# Side-chain swaps in a nanobody against Eimeria 6-phosphogluconate dehydrogenase

The target is a putative 6-phosphogluconate dehydrogenase from Eimeria, possibly just one domain of it. The binder is a 117-residue nanobody (VHH).

Target sequence: MACELGVYGLAVMGVNLALNAASKGFQVCVGNRTPSKVDAALQMAATQGLREKFVGAKDTKEFVENIKRPRRIIMMVQASV

Starting nanobody: QVQLVESGGGLVQSGDSLRLSCTASGRISSFASVGWYRQAPGKRRELVADIFKDGVIIYADSVKGRFTISRDNTKDTVYLQMNSLKPEDTAVYYCNARGYGPSYSYWGKGTQVTVSS

Predicted structure:
């Protein structure tokens, strides 16, 4: 099913933001420039009983396509620009 | 489209062992994770065990030390070895494969496990 929001950028703050949203019942798509951080985020969600709330995306096309319209996206990678 | 078929469920006594199998119609090595969930009557579905593409395994606390998940990529099959079964393990057990991308969560139809006291 399509995700209700996306979090792109899965360093500590991004993962915690995604986990917080999932804990409140949102379906969350998670994406990252480095694909291994996506798998790590999915594993963290599993340890917290939130695996069903996370959808991982391997690239930006999948990331966007996983998010329902109108898309709500949080970009953690852009915070310093 | 991937289909998942569970087998190995049944009626057993407390303390018994049971081995579940989940066979996929496609390559299980391509999924982000393949795992087992269970749902008892009147309860929410819960994760039992998840095995990730990189080999990381996550167990629910209630089954740690008793259940073991494993994967055979040559047979496209994931197993759940359930030892020291308890009546509270009674549930329908579902296989779930979760991919990447817009539509990649696949569920089997489930297999019943009933543990009598």
């Amino acid at each position: 099913m399509a995700c209700e929001l996306g979090v792109y950028g899965l360093a500590v703050m991004g993962v915690n933001l995604a986990l917080n949203a999932a804990s409140k019942g949102f379906q969350v798509c998670v994406g990252n420039r480095t694909p291994s951080k996506v798998d790590a985020a999915l594993q963290m969600a599993a340890t917290q009983g939130l695996r069903e709330k996370f959808v991982g995306a391997k690239d930006t096309k999948e990331f966007v396509e996983n998010i329902k319209r109108p898309r709500r996206i949080i970009m953690m990678v852009q915070a310093s620009v | 489209q991937v289909q998942l078929v569970e087998s190995g469920g049944g009626l057993v006594q407390s303390g018994d062992s049971l081995r579940l199998s989940c066979t996929a119609s496609g390559r299980i090595s391509s999924f982000a994770s393949v795992g087992w969930y269970r749902q008892a009557p009147g309860k929410r579905r819960e994760l039992v065990a998840d095995i990730f593409k990189d080999g990381v395994i996550i167990y629910a606390d209630s089954v740690k030390g008793r259940f073991t998940i494993s994967r055979d990529n040559t047979k496209d099959t994931v197993y759940l070895q359930m030892n020291s079964l308890k009546p509270e393990d009674t549930a329908v057990y579902y296989c779930n494969a979760r991919g990447y991308g817009p539509s990649y969560s696949y569920w089997g139809k489930g297999t019943q496990v009933t543990v009598s006291s």

Every structure here is a computed model, and every gain, loss or tie in binding is an estimate, with nothing measured. Residues are numbered sequentially along each chain, not by an antibody scheme.

The starting design lies against a largely helical face of the target. CDR2 residues F52, V56 and I58, with framework L47, cover the helix carrying the target's L42, Q43, A46 and T47, while the binder's D54 hydrogen-bonds to that Q43. The target's R51 takes a hydrogen bond from S33 in CDR1 and a salt bridge from D50 in CDR2. Next door, the target's E52 pairs with framework R45 and touches Y37 and W107. In CDR3, Y100 and G101 reach the target's D39, G56, K58 and E62.

Each mutant is built from, and compared with, the best design so far, called the parent.

## S33K + Y100F

After S33K + Y100F, how well does this nanobody bind? Probably far less well than before. The mutant has no reliable modelled placement, so its contacts cannot be read. In the parent, S33 hydrogen-bonds to the target's R51, and Y100 to the target's D39. Lysine would bring a positive charge near that arginine, and phenylalanine lacks tyrosine's hydroxyl, so either swap could be responsible.

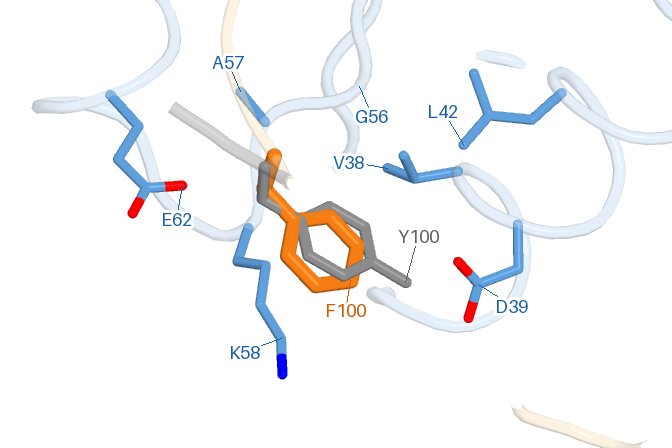
Y100F, with the mutant laid onto the parent's pose near target D39, G56 and K58; in all close-ups the old side chain is gray, the new one orange and target residues blue. Each close-up shows one of several predicted models, with close polar atoms joined by dashes; the text counts only contacts that most of the models share.

## V56T + P102V

What does V56T + P102V do to binding? It is predicted to strengthen it. T56 rests against the target's Q43, as valine does. The visible difference is in CDR3, where P102 only grazes the target but V102 settles against target M1, V55 and N66 and makes a backbone hydrogen bond to N66. Replacing proline frees a backbone NH and relaxes the loop, a plausible source of the gain, though neither swap is tried alone. This mutant becomes the parent.

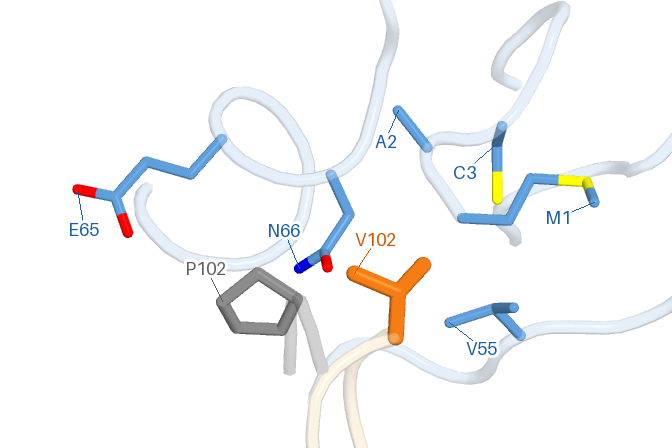
P102V beside target M1, V55, E65 and N66.

## R98K + S105N

How does R98K + S105N bind compared with the parent? More tightly, by prediction. In CDR3, R98 touches the target's R51 and E52, putting two positive groups close together. K98 still touches R51 without that close approach of charges, and the binder's F52 now reaches R51 too. Lysine is also positive, but its smaller tip may be easier to accommodate. Position 105 has no lasting contact before or after. Both swaps are carried forward.

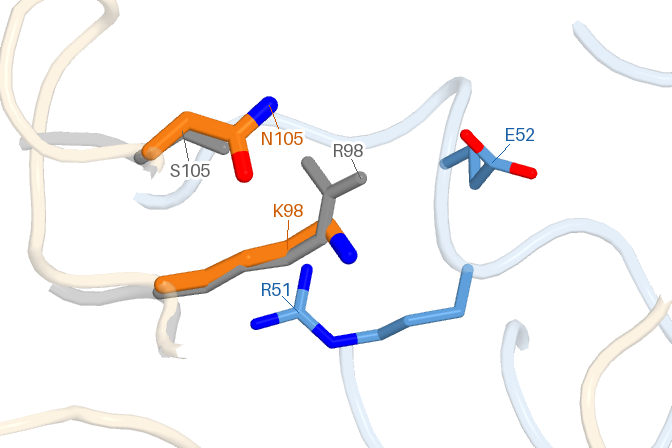
R98K + S105N, shown with target R51 and E52.

## S33T + Y100F

Is binding with S33T + Y100F tighter, looser or the same? Much looser, in the model. T33 keeps the hydrogen bond to the target's R51. F100 lies along the target's G56, A57 and K58 but cannot hydrogen-bond to D39, and the binder's F52 slips off target R51. The missing hydroxyl is the likeliest cause, although threonine's extra methyl may contribute.

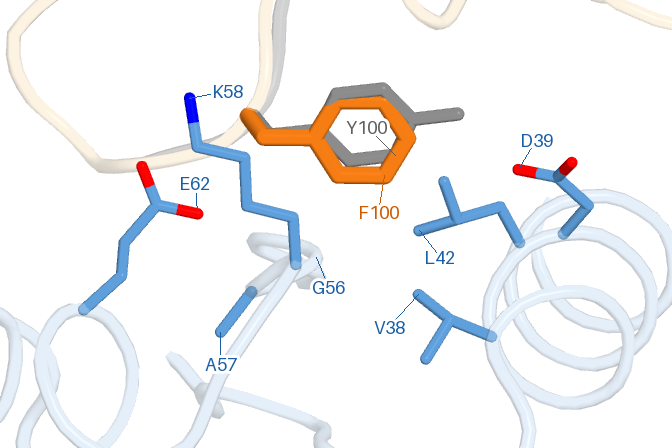
Y100F among target D39, G56, A57 and K58.

## S33H + D54Y

Is S33H + D54Y neutral for binding? No, it is predicted to be very damaging, and the complex cannot be modelled with confidence. Two small hydrogen-bonding side chains give way to rings: S33, which serves the target's R51, and D54, which serves its Q43. The rings may not fit the geometry of those bonds, but the blame cannot be divided.

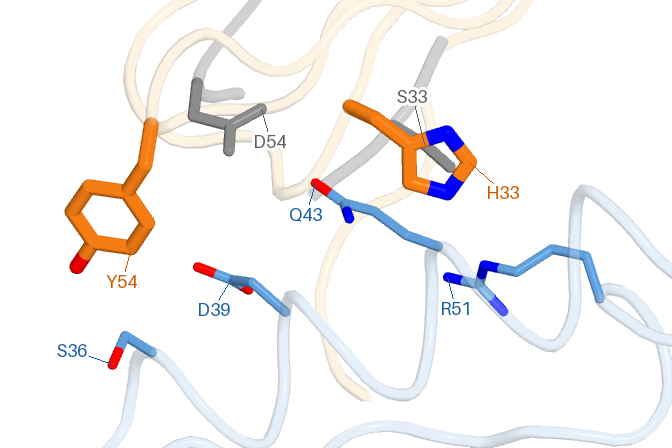
S33H + D54Y near target D39, Q43 and R51.

## A32Y + I58K

Does A32Y + I58K undermine what the parent does well? Yes, severely, according to the prediction, and no dependable pose emerges. A32 in CDR1 only brushes the target's L42 and R51, and a tyrosine there may lack room. The binder's I58 covers the target's A46, a nonpolar spot with nothing to offer a lysine's charge. The parent stays.

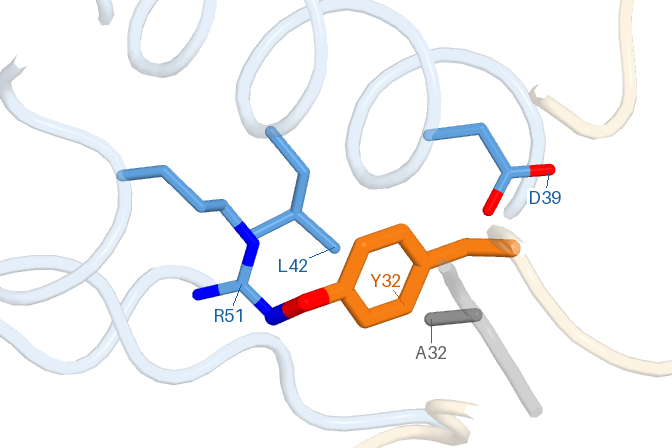
A32Y near target D39, L42 and R51.

## S33W + Y100R

How well does the nanobody bind with S33W + Y100R? Probably much less well, and its position on the target is uncertain. Tryptophan puts a very large ring where serine bonds to the target's R51. Arginine at 100 could in principle pair with the target's D39, but it gives up the tyrosine ring and would sit near the target's positive K58.

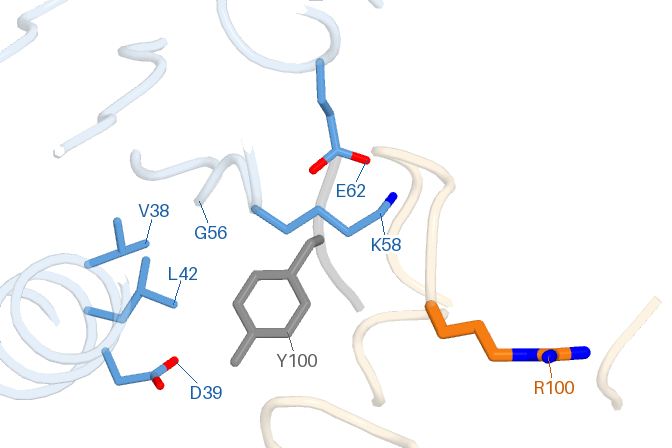
Y100R, with the mutant laid onto the parent's pose near target D39, G56 and K58.

## F52L + I58F

What happens to binding with F52L + I58F? It is predicted to weaken sharply. The binder's F52 spans target L42, Q43, A46 and R51, whereas L52 reaches only Q43. F58 adds the target's T47 to its contact with A46, but the salt bridge from binder D50 and the hydrogen bond from binder D54 both disappear. The broad ring at 52 may help hold its polar neighbours in register, or the bulkier F58 may displace them.

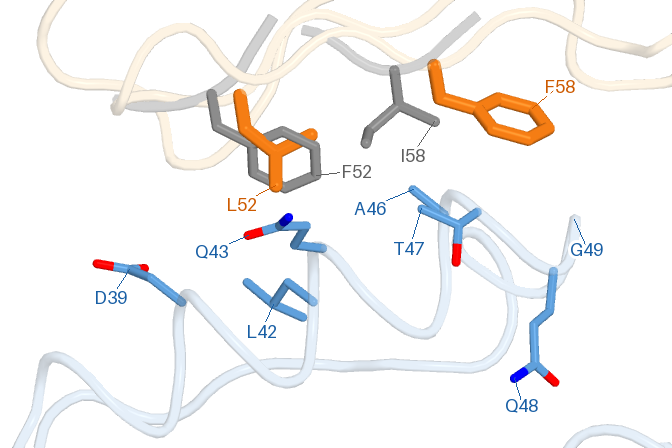
F52L + I58F against target L42, Q43, A46 and T47.

## F52T + T56N

How does F52T + T56N compare with the parent? Its modelled binding is far weaker. T52 touches only the target's D39 and Q43, and the nanobody shifts. N56 gains hydrogen bonds to target Q43, but binder S33 loses target R51, and framework Y37 and R45 lose target E52. New bonds in one place apparently cannot make up for losing the ring and the original seating.

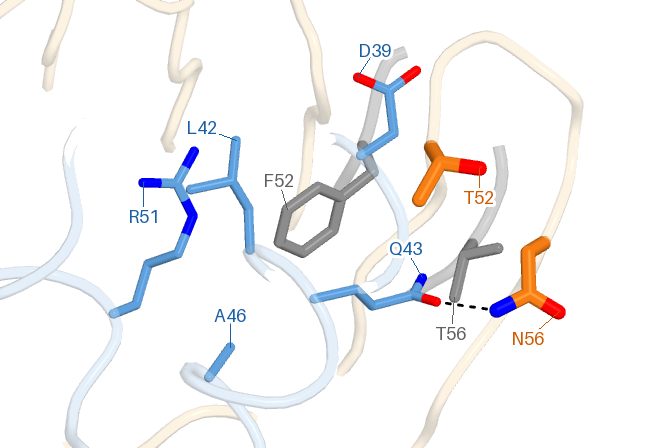
F52T + T56N with target D39, L42, Q43, A46 and R51.

## G101K + V102Y

Tighter, looser or the same for G101K + V102Y? About the same, as computed. K101 gives up glycine's backbone hydrogen bond to the target's G56 and leans on target E62. Y102 keeps the backbone bond to the target's N66 and trades target V55 for C3 and Q27, while Y100 gains a backbone bond to that N66. These exchanges seem to balance, and the swaps are not kept.

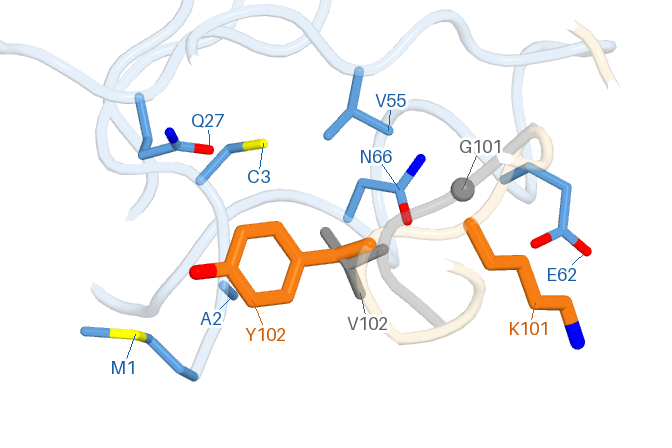
G101K + V102Y near target M1, C3, Q27, E62 and N66.

## Y100I + V102S

Does Y100I + V102S leave binding unchanged? No, the prediction is much worse, with no trustworthy pose. Isoleucine has neither the flat ring that lies on the target's G56 and K58 nor a hydroxyl for its D39. Serine offers less nonpolar surface than valine to the target's M1 and V55. Both CDR3 footholds are probably compromised.

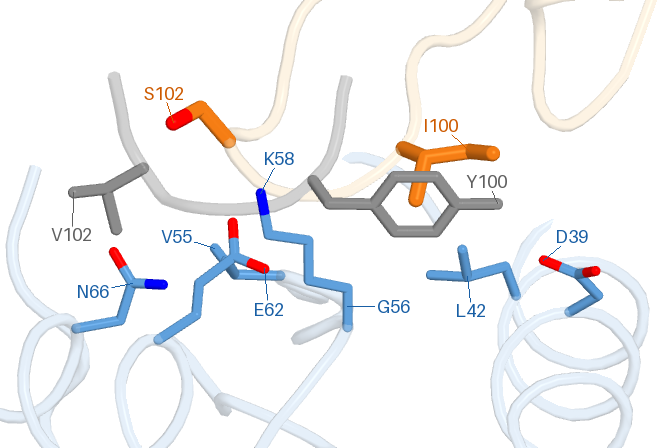
Y100I + V102S near target D39, V55, G56, K58 and N66.

## S33N + G101D

Does S33N + G101D erode the parent's binding? Yes, it is expected to, though less drastically than the earlier losses. N33 still hydrogen-bonds to the target's R51, but binder D50 and F52 lose hold of that arginine. D101 loses the backbone bond to the target's G56 and brings a negative charge close to target E62. Since the lysine mutant loses the same bond without a net penalty, repulsion and the disturbance around R51 are better explanations.

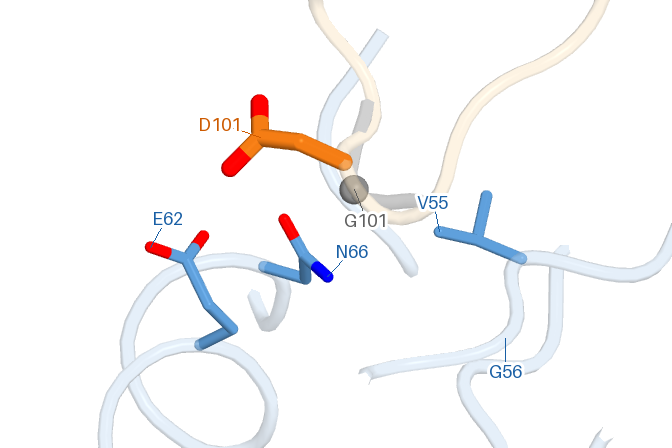
G101D near target G56, E62 and N66.

## Y100W + V102N

After Y100W + V102N, how well does the nanobody bind? Probably far less well. W100 keeps the target's G56 and K58 and adds V38 and L42, but the hydrogen bond to target D39 is gone. N102 adds hydrogen bonds to the target's M1 and N66. The richer set of contacts does not help, perhaps because the D39 bond matters more, or because asparagine must shed water to make its new bonds.

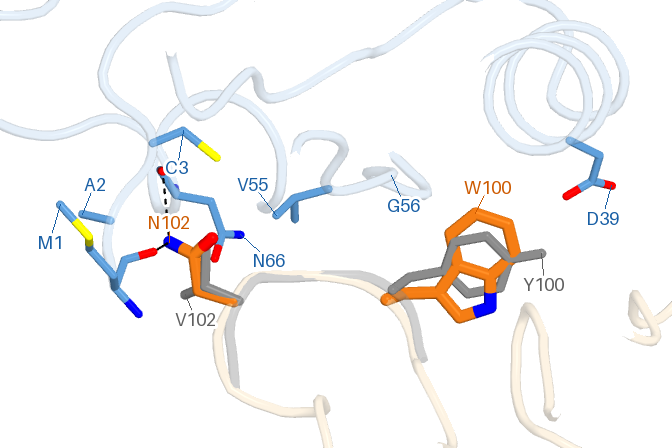
Y100W + V102N with target M1, D39, V55, G56 and N66.

## F52W + V102W

What does F52W + V102W do to binding? It is predicted to weaken it greatly, leaving no convincing docked arrangement. The parent's F52 fits between the target's L42, Q43, A46 and R51, and its V102 sits against target M1, A2, V55 and N66. Tryptophan may be too large for either site. A tyrosine mutant at 102 holds level, which casts somewhat more suspicion on position 52.

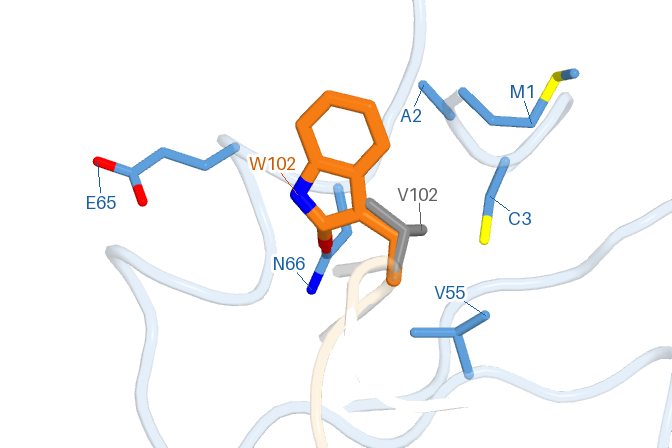
V102W near target M1, A2, V55 and N66.

## T56F + G101M

How does T56F + G101M bind relative to the parent? About equally, by prediction. F56 touches the target's T47 as well as Q43. M101 exchanges the backbone bond to target G56 for contact with target E62, and Y100 gains a backbone bond to target N66. Against that, the binder's D50 salt bridge and the framework contacts of L47 and W107 drop away. Both positions appear to accept bulk, but the parent is retained.

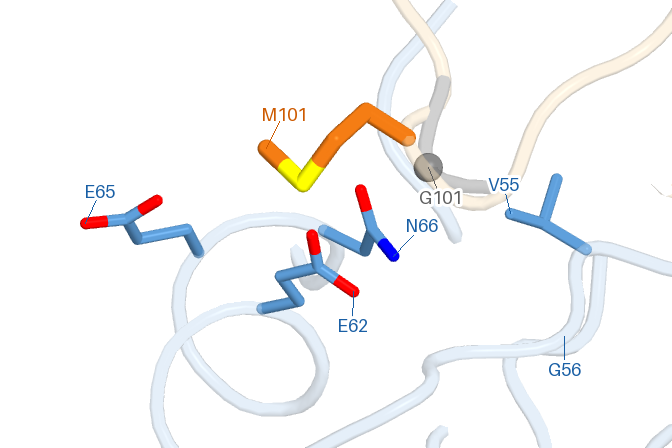
G101M near target G56, E62 and N66.

## Y100Q + G101S

Is Y100Q + G101S tighter, looser or the same? Far looser in the prediction, which finds no settled pose. Glutamine can hydrogen-bond, but it lacks the tyrosine's reach and flat face for the target's D39, G56 and K58. Position 101 has accepted larger side chains than serine, so the swap at 100 is the likelier cause.

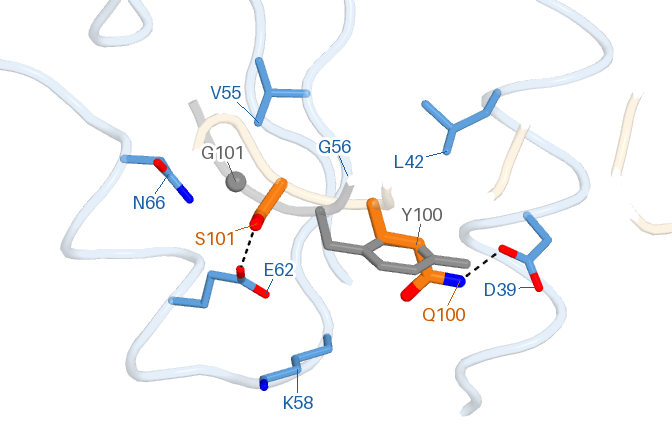
Y100Q + G101S near target D39, G56, K58 and E62.

## G101T + Y104N

Is G101T + Y104N a neutral change? No, it is predicted to be beneficial. T101 gives up the backbone bond to the target's G56 and rests against target E62. Y100 gains contact with the target's A57 and a backbone bond to its N66. Position 104 makes no lasting contact either way. The lysine and methionine mutants show similar rearrangements without a gain, so contacts explain this only in part; either swap may favor a useful CDR3 shape. This mutant becomes the parent.

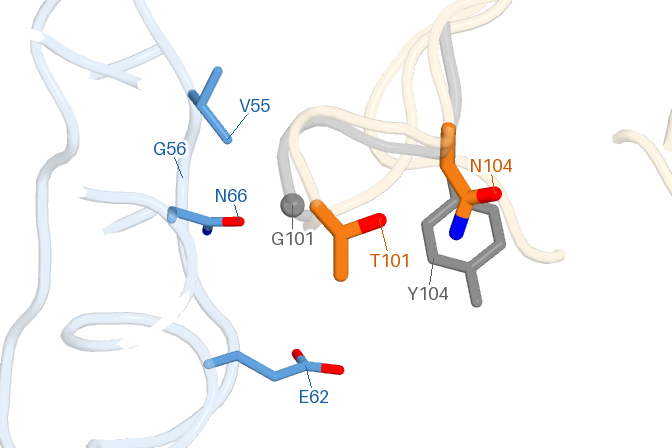
G101T + Y104N, shown with target V55, G56, E62 and N66.

## F52L + V102F

Does F52L + V102F undercut the parent's strengths? Yes, heavily, in the model. L52 touches only the target's A40 and Q43. F102 loses the backbone bond to target N66 and spreads toward target E52, K53 and F54. The nanobody shifts, pulling binder S33 off target R51 and framework Y37 and R45 off target E52. This echoes the shift with threonine at 52, again suggesting that the phenylalanine seats the binder.

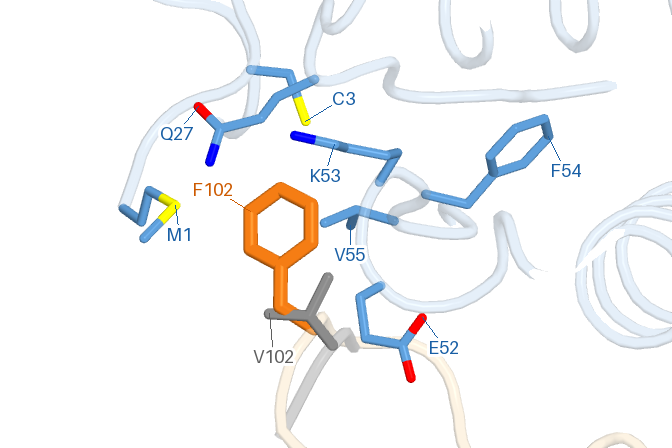
V102F, with the parent laid onto the new pose, near target M1, C3, Q27, F54 and V55.

## The resulting design

The best design carries V56T + R98K + G101T + P102V + Y104N + S105N. It is predicted to bind far better than the start, with a confidently modelled interface.

Final sequence: QVQLVESGGGLVQSGDSLRLSCTASGRISSFASVGWYRQAPGKRRELVADIFKDGTIIYADSVKGRFTISRDNTKDTVYLQMNSLKPEDTAVYYCNAKGYTVSNNYWGKGTQVTVSS

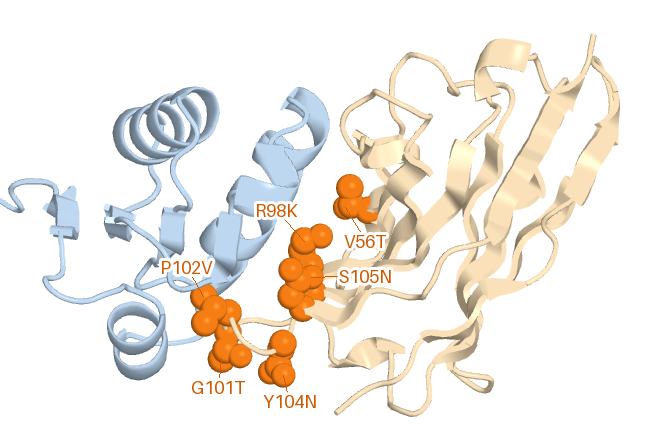
The whole final complex, with the target pale blue, the binder pale orange and side chains that differ from the start as orange spheres.

## What this target wants

The predictions favor two aromatic anchors on the binder. F52 covers the target's L42, Q43, A46 and R51, and Y100 lies along the target's G56 to K58 while hydrogen-bonding to D39. Every mutant replacing either fares far worse, though always with a second swap present.

Around the target's R51, they favor a small hydrogen-bonding serine at binder position 33, aspartate at 50, and lysine over arginine at 98. The favored design also keeps binder D54 for target Q43, nonpolar I58 for target A46, and framework Y37, R45 and W107 around target E52.

In CDR3, the models favor a compact, uncharged threonine at 101 and a valine at 102, with a backbone free to bond to the target's N66. Binder positions 56 and 101 appear the most accommodating. The predictions argue against enlarging 33, resizing 52, losing the ring or hydroxyl at 100, and placing an acid beside the target's E62. They also give little reward for new contacts gained at the expense of the anchors.